Engineer: The surface in question is a patch of beta strands and neighbouring loops on a cadherin domain of human Protocadherin Fat 4, covered by a nanobody. Residues are numbered sequentially along each chain, without an antibody numbering scheme.

The target is: DQLSYEVTLSESEPVNSRFFKVQASDKDSGANGEIAYTIAEGNTGDAFGIFPDGQLYIKSELDRELQDRYVLMVVASDRAVEPLSATVNVTVILEDVNDNRPLF

The starting nanobody is: QVQLVESGGGLVQTGDSLRLSCAASGRTDIVYIMGWFRQAPGKERELVAAINKNGRVKYYADFAKGRFTISRDNAKNMLYLRMSSLKPEDTAVYYCAASLDRYDFINEEKYNYWGQGTQVTVSS

Here is the predicted structure of the unmutated complex.
Amino acid sequence: DQLSYEVTLSESEPVNSRFFKVQASDKDSGANGEIAYTIAEGNTGDAFGIFPDGQLYIKSELDRELQDRYVLMVVASDRAVEPLSATVNVTVILEDVNDNRPLF
Amino acid sequence: QVQLVESGGGLVQTGDSLRLSCAASGRTDIVYIMGWFRQAPGKERELVAAINKNGRVKYYADFAKGRFTISRDNAKNMLYLRMSSLKPEDTAVYYCAASLDRYDFINEEKYNYWGQGTQVTVSS
């Protein structure tokens, strides 16, 4: 199944911060982590990285003025001889550091 | 042990705004992600929004985007959900939930601490 998530992230988060973890449902393949994740598309400027366990992190300094929205195509692949894969889209929306000002 | 108590629910009209509050107590130092879930009659419970400990990473379900705002005040051990432009479809029991996981906002089974819920009813 294809999943889609939208995550809002402060642009002030530092490089190397982990911020969101994706997980494919894999109830039939056992618990040993036969799934590996990569970012196939949408990663303009190499802004984000993903560890093989699905953990997203900030790879390059973020600047909302340059780009405030990313649609990352994350591919989860098993390690079988003939690999099967699934795609999840993670939309990352950057917020201004001042977005928490009081509202009436 | 973490206790969560919601408040702020009630009966409102379509288009109104409402702010839900959740007071956390006990071992709040071990809590990282907090979230709001909702359950309408006859439906499965669904994640509405979630926020990490420092407040810099937030998740919103599609139906909440643009209308709901999650926020957190760690000094007061409070979680909030400001809901605007309410629709009859938003009628549900809203639950505060807390997780020890730092990064998995989505997986409901990661949320081990739950409040009793507060009813929100939106009339047409």

How do they meet?

Analyst: The binder's CDR2 pairs backbone to backbone with target Thr8 and Ser10, while CDR3 covers target Tyr5 and the stretch from Arg18 to Lys21. Every structure and binding outcome here is computed, and none is measured.

Engineer: Binder Asp104, in CDR3, only grazes target Lys21 and Gln23. Is Asp104Ser a gain or a loss?

Analyst: A predicted loss. The variant has no reliable pose, and such faint original contacts don't explain the result.

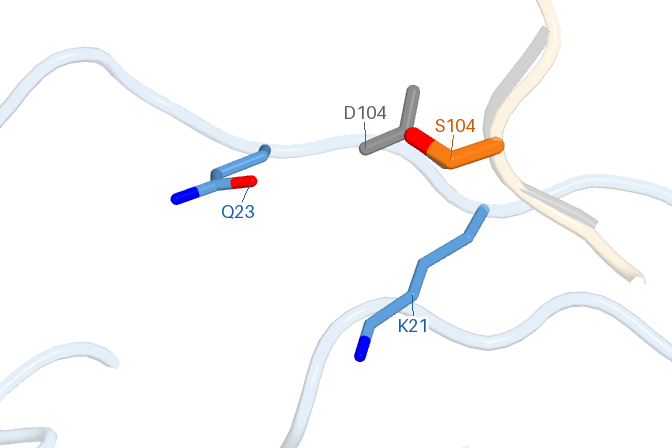
Asp104Ser is overlaid on the earlier pose near target Lys21 and Gln23, with the old side chain gray, the new one orange and target residues blue. Dashes in these pictures mark polar contacts in a single prediction; the description keeps to bonds found in a majority of the models.

Engineer: In CDR2, Arg56 makes a backbone hydrogen bond with target Ser10 and a salt bridge with Glu13. Does Arg56Asp improve, impair or maintain binding?

Analyst: It likely impairs it severely. No dependable pose emerges, but an acid facing target Glu13 plausibly turns attraction into repulsion.

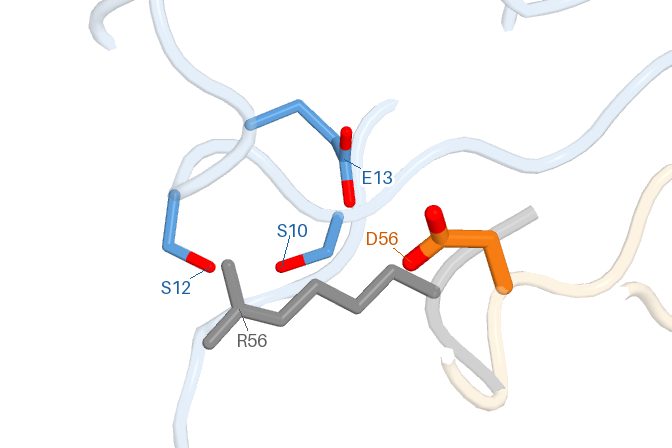
Arg56Asp is overlaid on the earlier pose beside target Ser10, Ser12 and Glu13.

Engineer: Arg56Tyr/Tyr103Phe changes that arginine and a CDR3 tyrosine lying against target Arg18, Phe19 and Gln55, its backbone bonded to Lys21. Is affinity intact?

Analyst: No, predicted affinity drops sharply, and the binder's placement is uncertain. Losing the salt bridge may contribute, though the two effects aren't separated here.

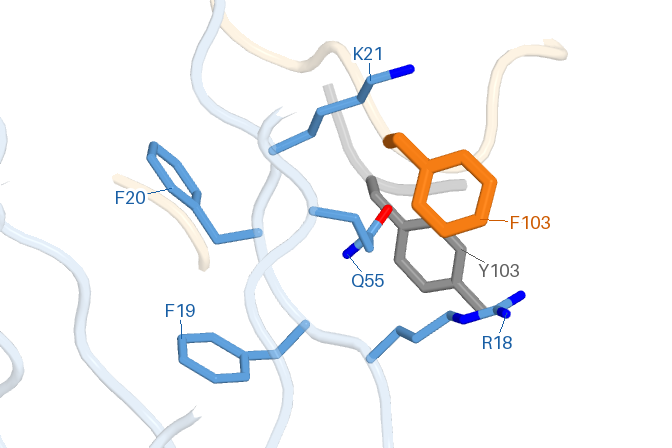
Tyr103Phe is overlaid on the earlier pose among target Arg18, Phe19, Lys21 and Gln55.

Engineer: How does Arg56Tyr/Asn107Ala fare? Besides the partner of target Glu13, it replaces a CDR3 asparagine that just brushes target Gln23.

Analyst: It fares far worse in prediction, with no trustworthy pose. Both tyrosine variants at 56 do badly, which casts suspicion on that substitution without isolating it.

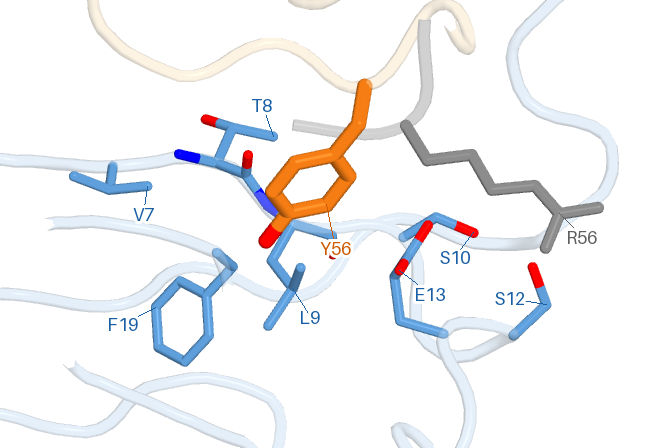
Arg56Tyr is overlaid on the earlier pose near target Ser10, Glu13 and Phe19.

Engineer: CDR2's Lys58 pairs with the backbone of target Thr8 and forms a salt bridge with Glu95. Is binding lower or higher after Lys58Leu?

Analyst: Lower, as modelled. The new contacts are uncertain, but leucine cannot replace the charge pair, which is a likely cost.

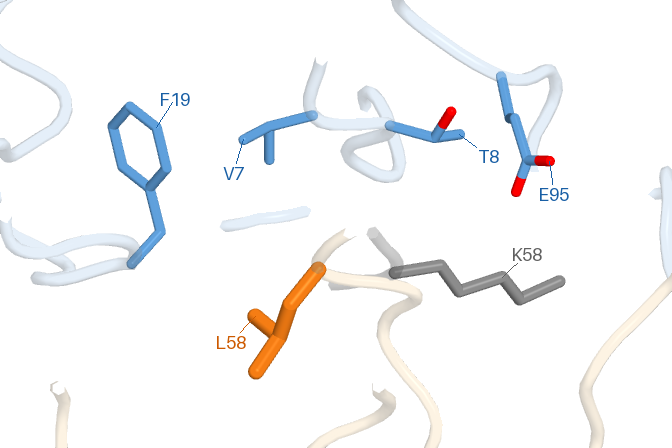
Lys58Leu is overlaid on the earlier pose near target Thr8 and Glu95.

Engineer: Arg56Met/Tyr59Lys replaces the arginine at target Glu13 and a CDR2 ring resting on target Tyr5. Gain or loss?

Analyst: A large predicted loss, without a settled pose. Removing a salt bridge and putting a charge against an aromatic surface could each be costly.

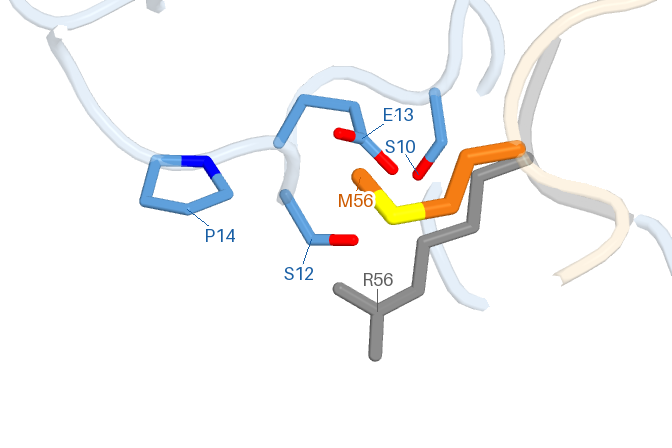
Arg56Met is overlaid on the earlier pose beside target Ser10, Glu13 and Pro14.

Engineer: In CDR3, Tyr103 covers target Arg18 and Phe19, and Phe105 meets target Phe20. What is your estimate for Tyr103Lys/Phe105His?

Analyst: It likely impairs binding greatly. The complex is poorly defined, but both replacements are more polar, and lysine may repel target Arg18.

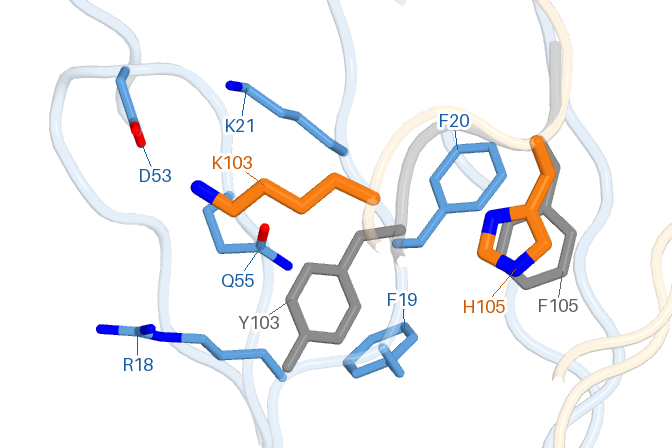
Tyr103Lys/Phe105His is overlaid on the earlier pose near target Arg18, Phe19, Phe20 and Gln55.

Engineer: Ile106, also in CDR3, nestles against target Tyr5 and Phe20. Does Ile106Phe leave affinity intact?

Analyst: No, computed affinity falls steeply. With no reliable pose, I can only infer that a rigid ring is too bulky there.

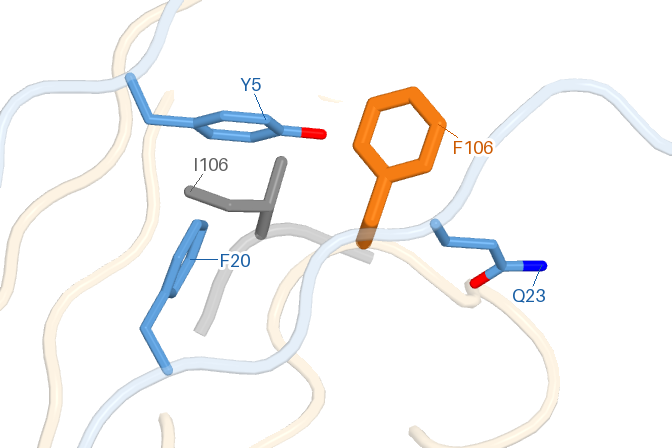
Ile106Phe is shown with target Tyr5, Phe20 and Gln23.

Engineer: The starting design is still the current lead. How does Arg56Asn/Tyr59Ile fare, changing the residues at target Glu13 and Tyr5?

Analyst: It is predicted to fare better and becomes the current lead. Asn56 hydrogen-bonds to target Glu13, and Ile59 reaches target Val7 and Phe20 as well as Tyr5. Binder Val57 loses its packing against target Phe19, and binder Lys65 its salt bridge with target Glu6. Broader hydrophobic contact may outweigh those losses, but neither substitution earns sole credit.

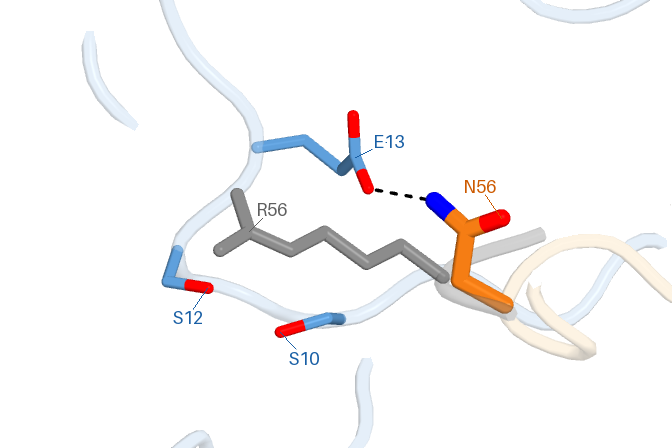
Arg56Asn is shown with target Ser10, Ser12 and Glu13.

Engineer: Ile106Asp puts an acid where isoleucine touches target Tyr5 and Phe20. Is binding lower or higher?

Analyst: Neither; the prediction is essentially the same, so Ile106 stays. Aspartate touches both rings and hydrogen-bonds to target Tyr5, perhaps offsetting its lower hydrophobicity.

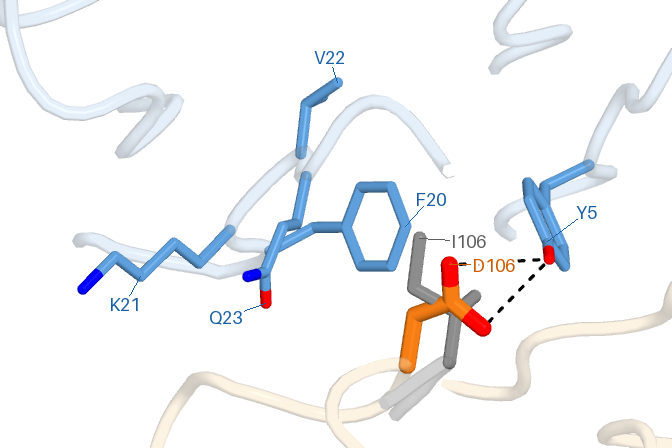
Ile106Asp is shown with target Tyr5, Phe20 and Val22.

Engineer: Is Tyr103Phe alone a gain or a loss, at the ring lying on target Arg18, Phe19 and Gln55?

Analyst: Seemingly a wash in the prediction, and tyrosine is kept. Phenylalanine preserves those contacts and the backbone bond to target Lys21, suggesting the hydroxyl adds little.

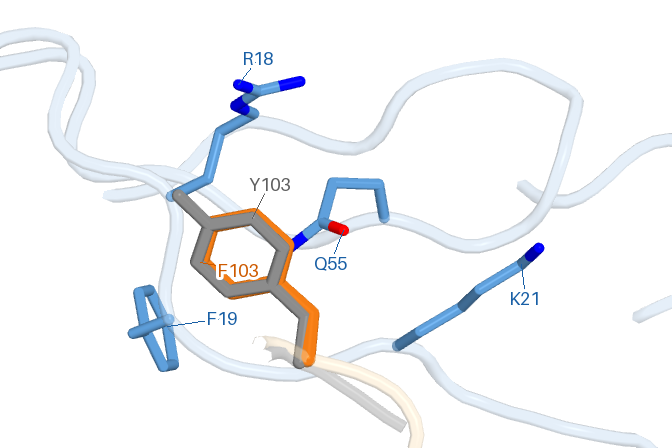
Tyr103Phe is shown with target Arg18, Phe19, Lys21 and Gln55.

Engineer: Ile59Val shortens the side chain against target Tyr5, Val7 and Phe20. Does it improve, impair or maintain binding?

Analyst: It is expected to improve binding, and Val59 joins the current lead. Valine touches the same residues, so the contacts don't explain the gain. It may simply fit with less strain.

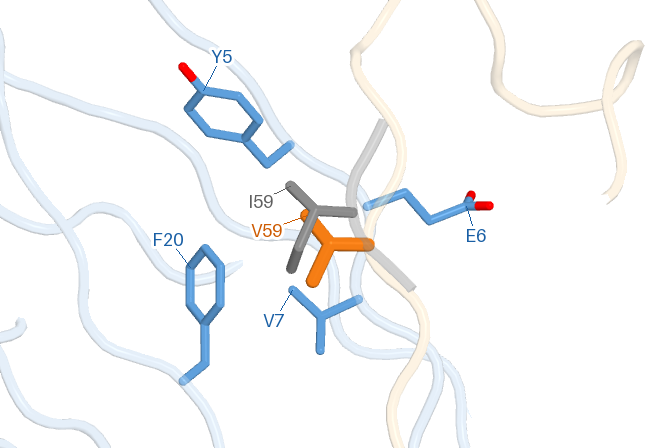
Ile59Val is shown with target Tyr5, Glu6, Val7 and Phe20.

Engineer: Tyr103Gly removes the whole side chain from target Arg18, Phe19 and Gln55. Is affinity intact?

Analyst: No, modelled affinity drops. Gly103 makes no lasting contact and the binder shifts. Its Val57 gains contact with target Val7, but its Asn56, Lys58 and Tyr60 lose the current lead's backbone bonds to target Ser10, Thr8 and Glu6. The ring seems to help position the entire interface.

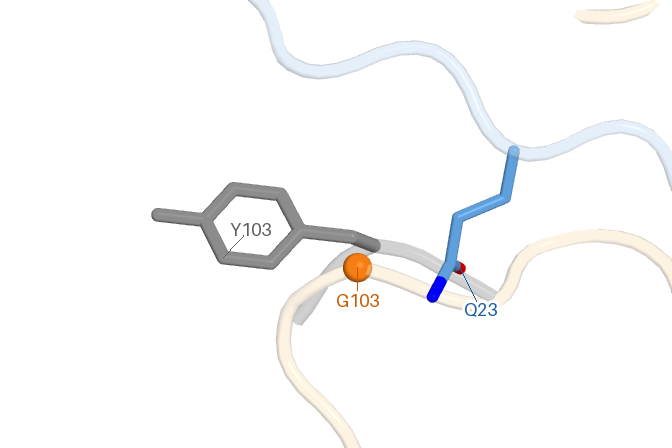
Tyr103Gly is shown near target Gln23, with the old binder overlaid on the new pose.

Engineer: CDR2's Val57 skims target Val7, Thr8, Leu9 and Phe19, while binder Asp104 now rests on target Lys21. How does Val57Met/Asp104Trp fare?

Analyst: Far worse, by prediction. Met57 bonds to the backbone of target Thr8 and contacts Leu9 and Phe19, while Trp104 lies against target Lys21 and Gln23. However, binder Asn56 loses its backbone bond to target Ser10, and binder Tyr103 leaves target Gln55. Added bulk at either site may displace useful contacts.

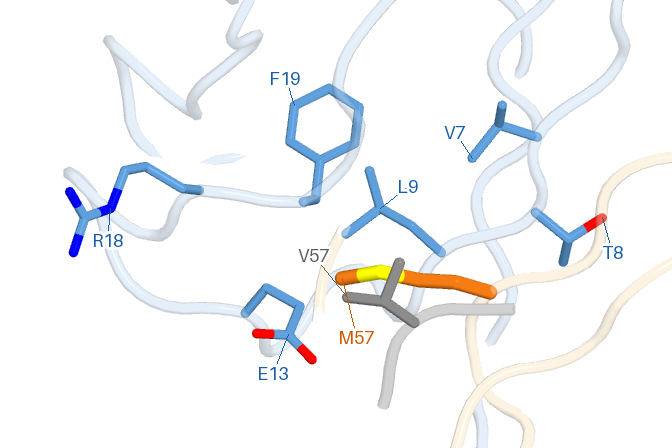
Val57Met is shown with target Val7, Thr8, Leu9 and Phe19.

Engineer: Asn56 bonds to target Ser10 and Glu13, and Lys58 to target Thr8 and Glu95. Is binding lower or higher after Asn56Arg/Lys58Thr?

Analyst: Predicted binding is lower. Arg56 regains the salt bridge with target Glu13 but lacks the backbone bond to Ser10. Thr58 keeps its pairing with target Thr8 and adds a hydrogen bond there, but gives up Glu95. Either trade could be responsible.

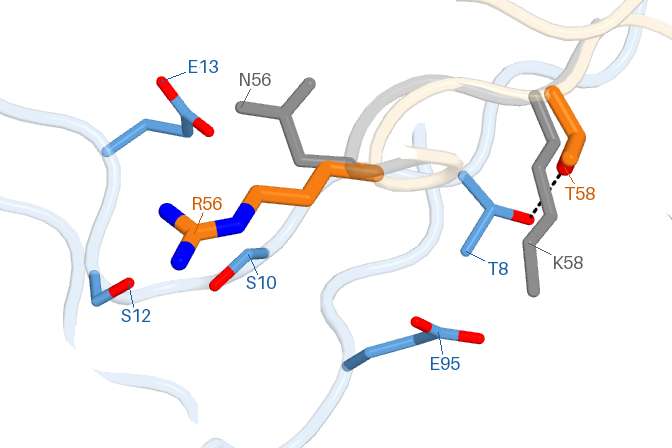
Asn56Arg/Lys58Thr is shown with target Thr8, Ser10, Glu13 and Glu95.

Engineer: Tyr103Leu/Phe105Tyr changes the ring on target Arg18, Phe19 and Gln55 and the one on target Phe20. Gain or loss?

Analyst: Seemingly a loss, as computed. Tyr105 still meets target Phe20, but Leu103 retains only target Arg18, and binder Asn107 loses a hydrogen bond to target Gln23. Leucine may cover this surface less well than a flat ring, though its effect isn't isolated.

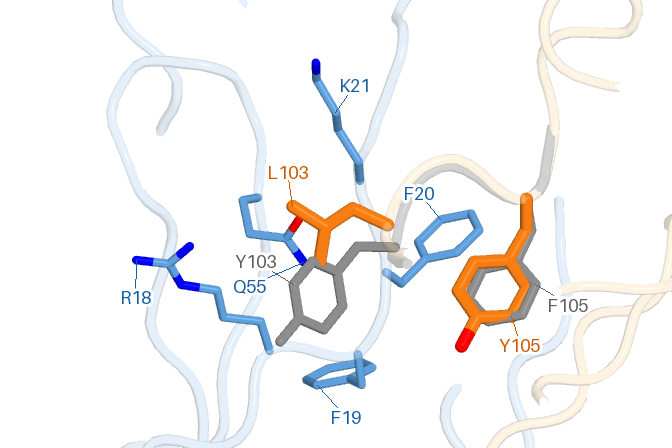
Tyr103Leu/Phe105Tyr is shown with target Arg18, Phe19, Phe20 and Gln55.

Engineer: Estimate the effect of Lys58Ser/Tyr103His, which replaces that same tyrosine and the lysine paired with target Glu95.

Analyst: It likely impairs binding. Both backbone bonds survive in the model, and His103 touches target Arg18 and Gln55. It no longer covers target Phe19, however, and Ser58 makes no salt bridge. Both losses may matter.

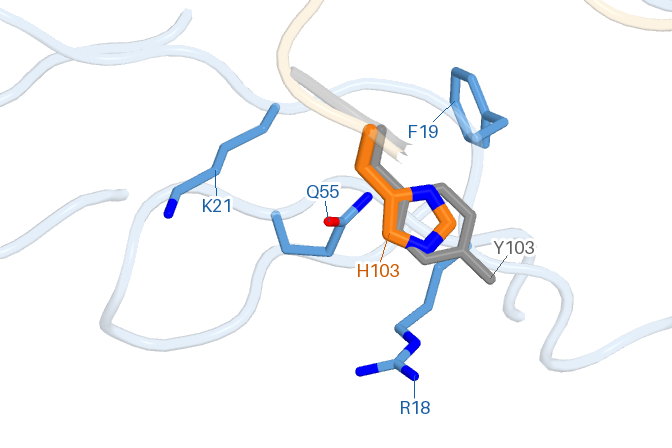
Tyr103His is shown with target Arg18, Phe19, Lys21 and Gln55.

Engineer: Asp104Gly removes the side chain resting on target Lys21. Is affinity left intact?

Analyst: Predicted affinity actually increases, and Gly104 enters the current lead. Glycine makes no steady contact itself, but binder Ile106 reaches target Ala24, and binder Asn107 trades its bond to target Gln23 for contact with Ala24 and Ser25. Serine also removes the charge yet does worse in the starting design, so glycine's backbone freedom may be what lets the loop settle.

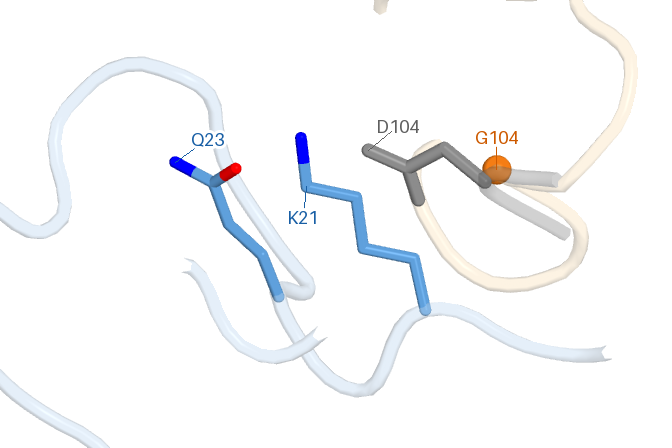
Asp104Gly is shown with target Lys21 and Gln23.

Engineer: How does Lys58Thr fare alone, given lysine's backbone bonding with target Thr8 and its salt bridge with Glu95?

Analyst: It fares worse in prediction, so Lys58 stays. Thr58 keeps the backbone pairing, and binder Asp62 gains a backbone bond with target Ser4, but the salt bridge is gone. Every variant lacking this lysine does worse, which suggests the charge matters.

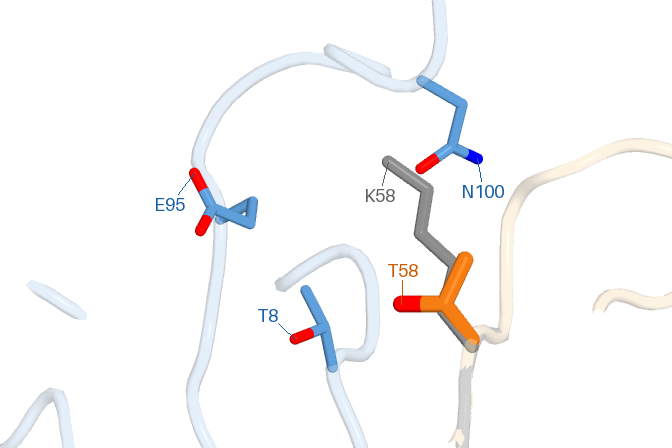
Lys58Thr is shown with target Thr8, Glu95 and Asn100.

Engineer: Which design is best overall?

Analyst: The one carrying Arg56Asn/Tyr59Val/Asp104Gly, which is predicted to bind far better than the start and has a confidently modelled interface.

Its sequence is: QVQLVESGGGLVQTGDSLRLSCAASGRTDIVYIMGWFRQAPGKERELVAAINKNGNVKVYADFAKGRFTISRDNAKNMLYLRMSSLKPEDTAVYYCAASLDRYGFINEEKYNYWGQGTQVTVSS

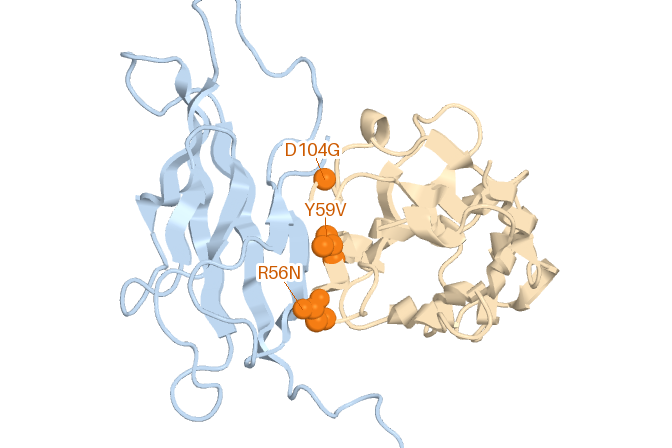
The final complex shows the target in pale blue and the binder in pale orange, with orange spheres for the side chains that differ from the start.

Engineer: What does this target want from a binder?

Analyst: The predictions favor backbone pairing of binder positions 56, 58 and 60 with target Ser10, Thr8 and Glu6. Along that strand they favor lysine at 58 for target Glu95 and a small, branched hydrophobic residue at 59 for target Tyr5, Val7 and Phe20. Position 56 seems to suit a hydrogen-bond donor for target Glu13, such as asparagine, though its separate benefit is unresolved.

In CDR3, they favor tyrosine or phenylalanine at 103 over target Arg18, Phe19 and Gln55, followed by glycine at 104. Phe105 and Ile106 cover target Phe20, with aspartate tolerated at 106. In the best design, binder Asn107, Glu109 and Lys110 also engage target Asp26.

They disfavor an acid at 56, an uncharged residue at 58, removal of the ring at 103, phenylalanine at 106, and bulky replacements at 57 and 104 together.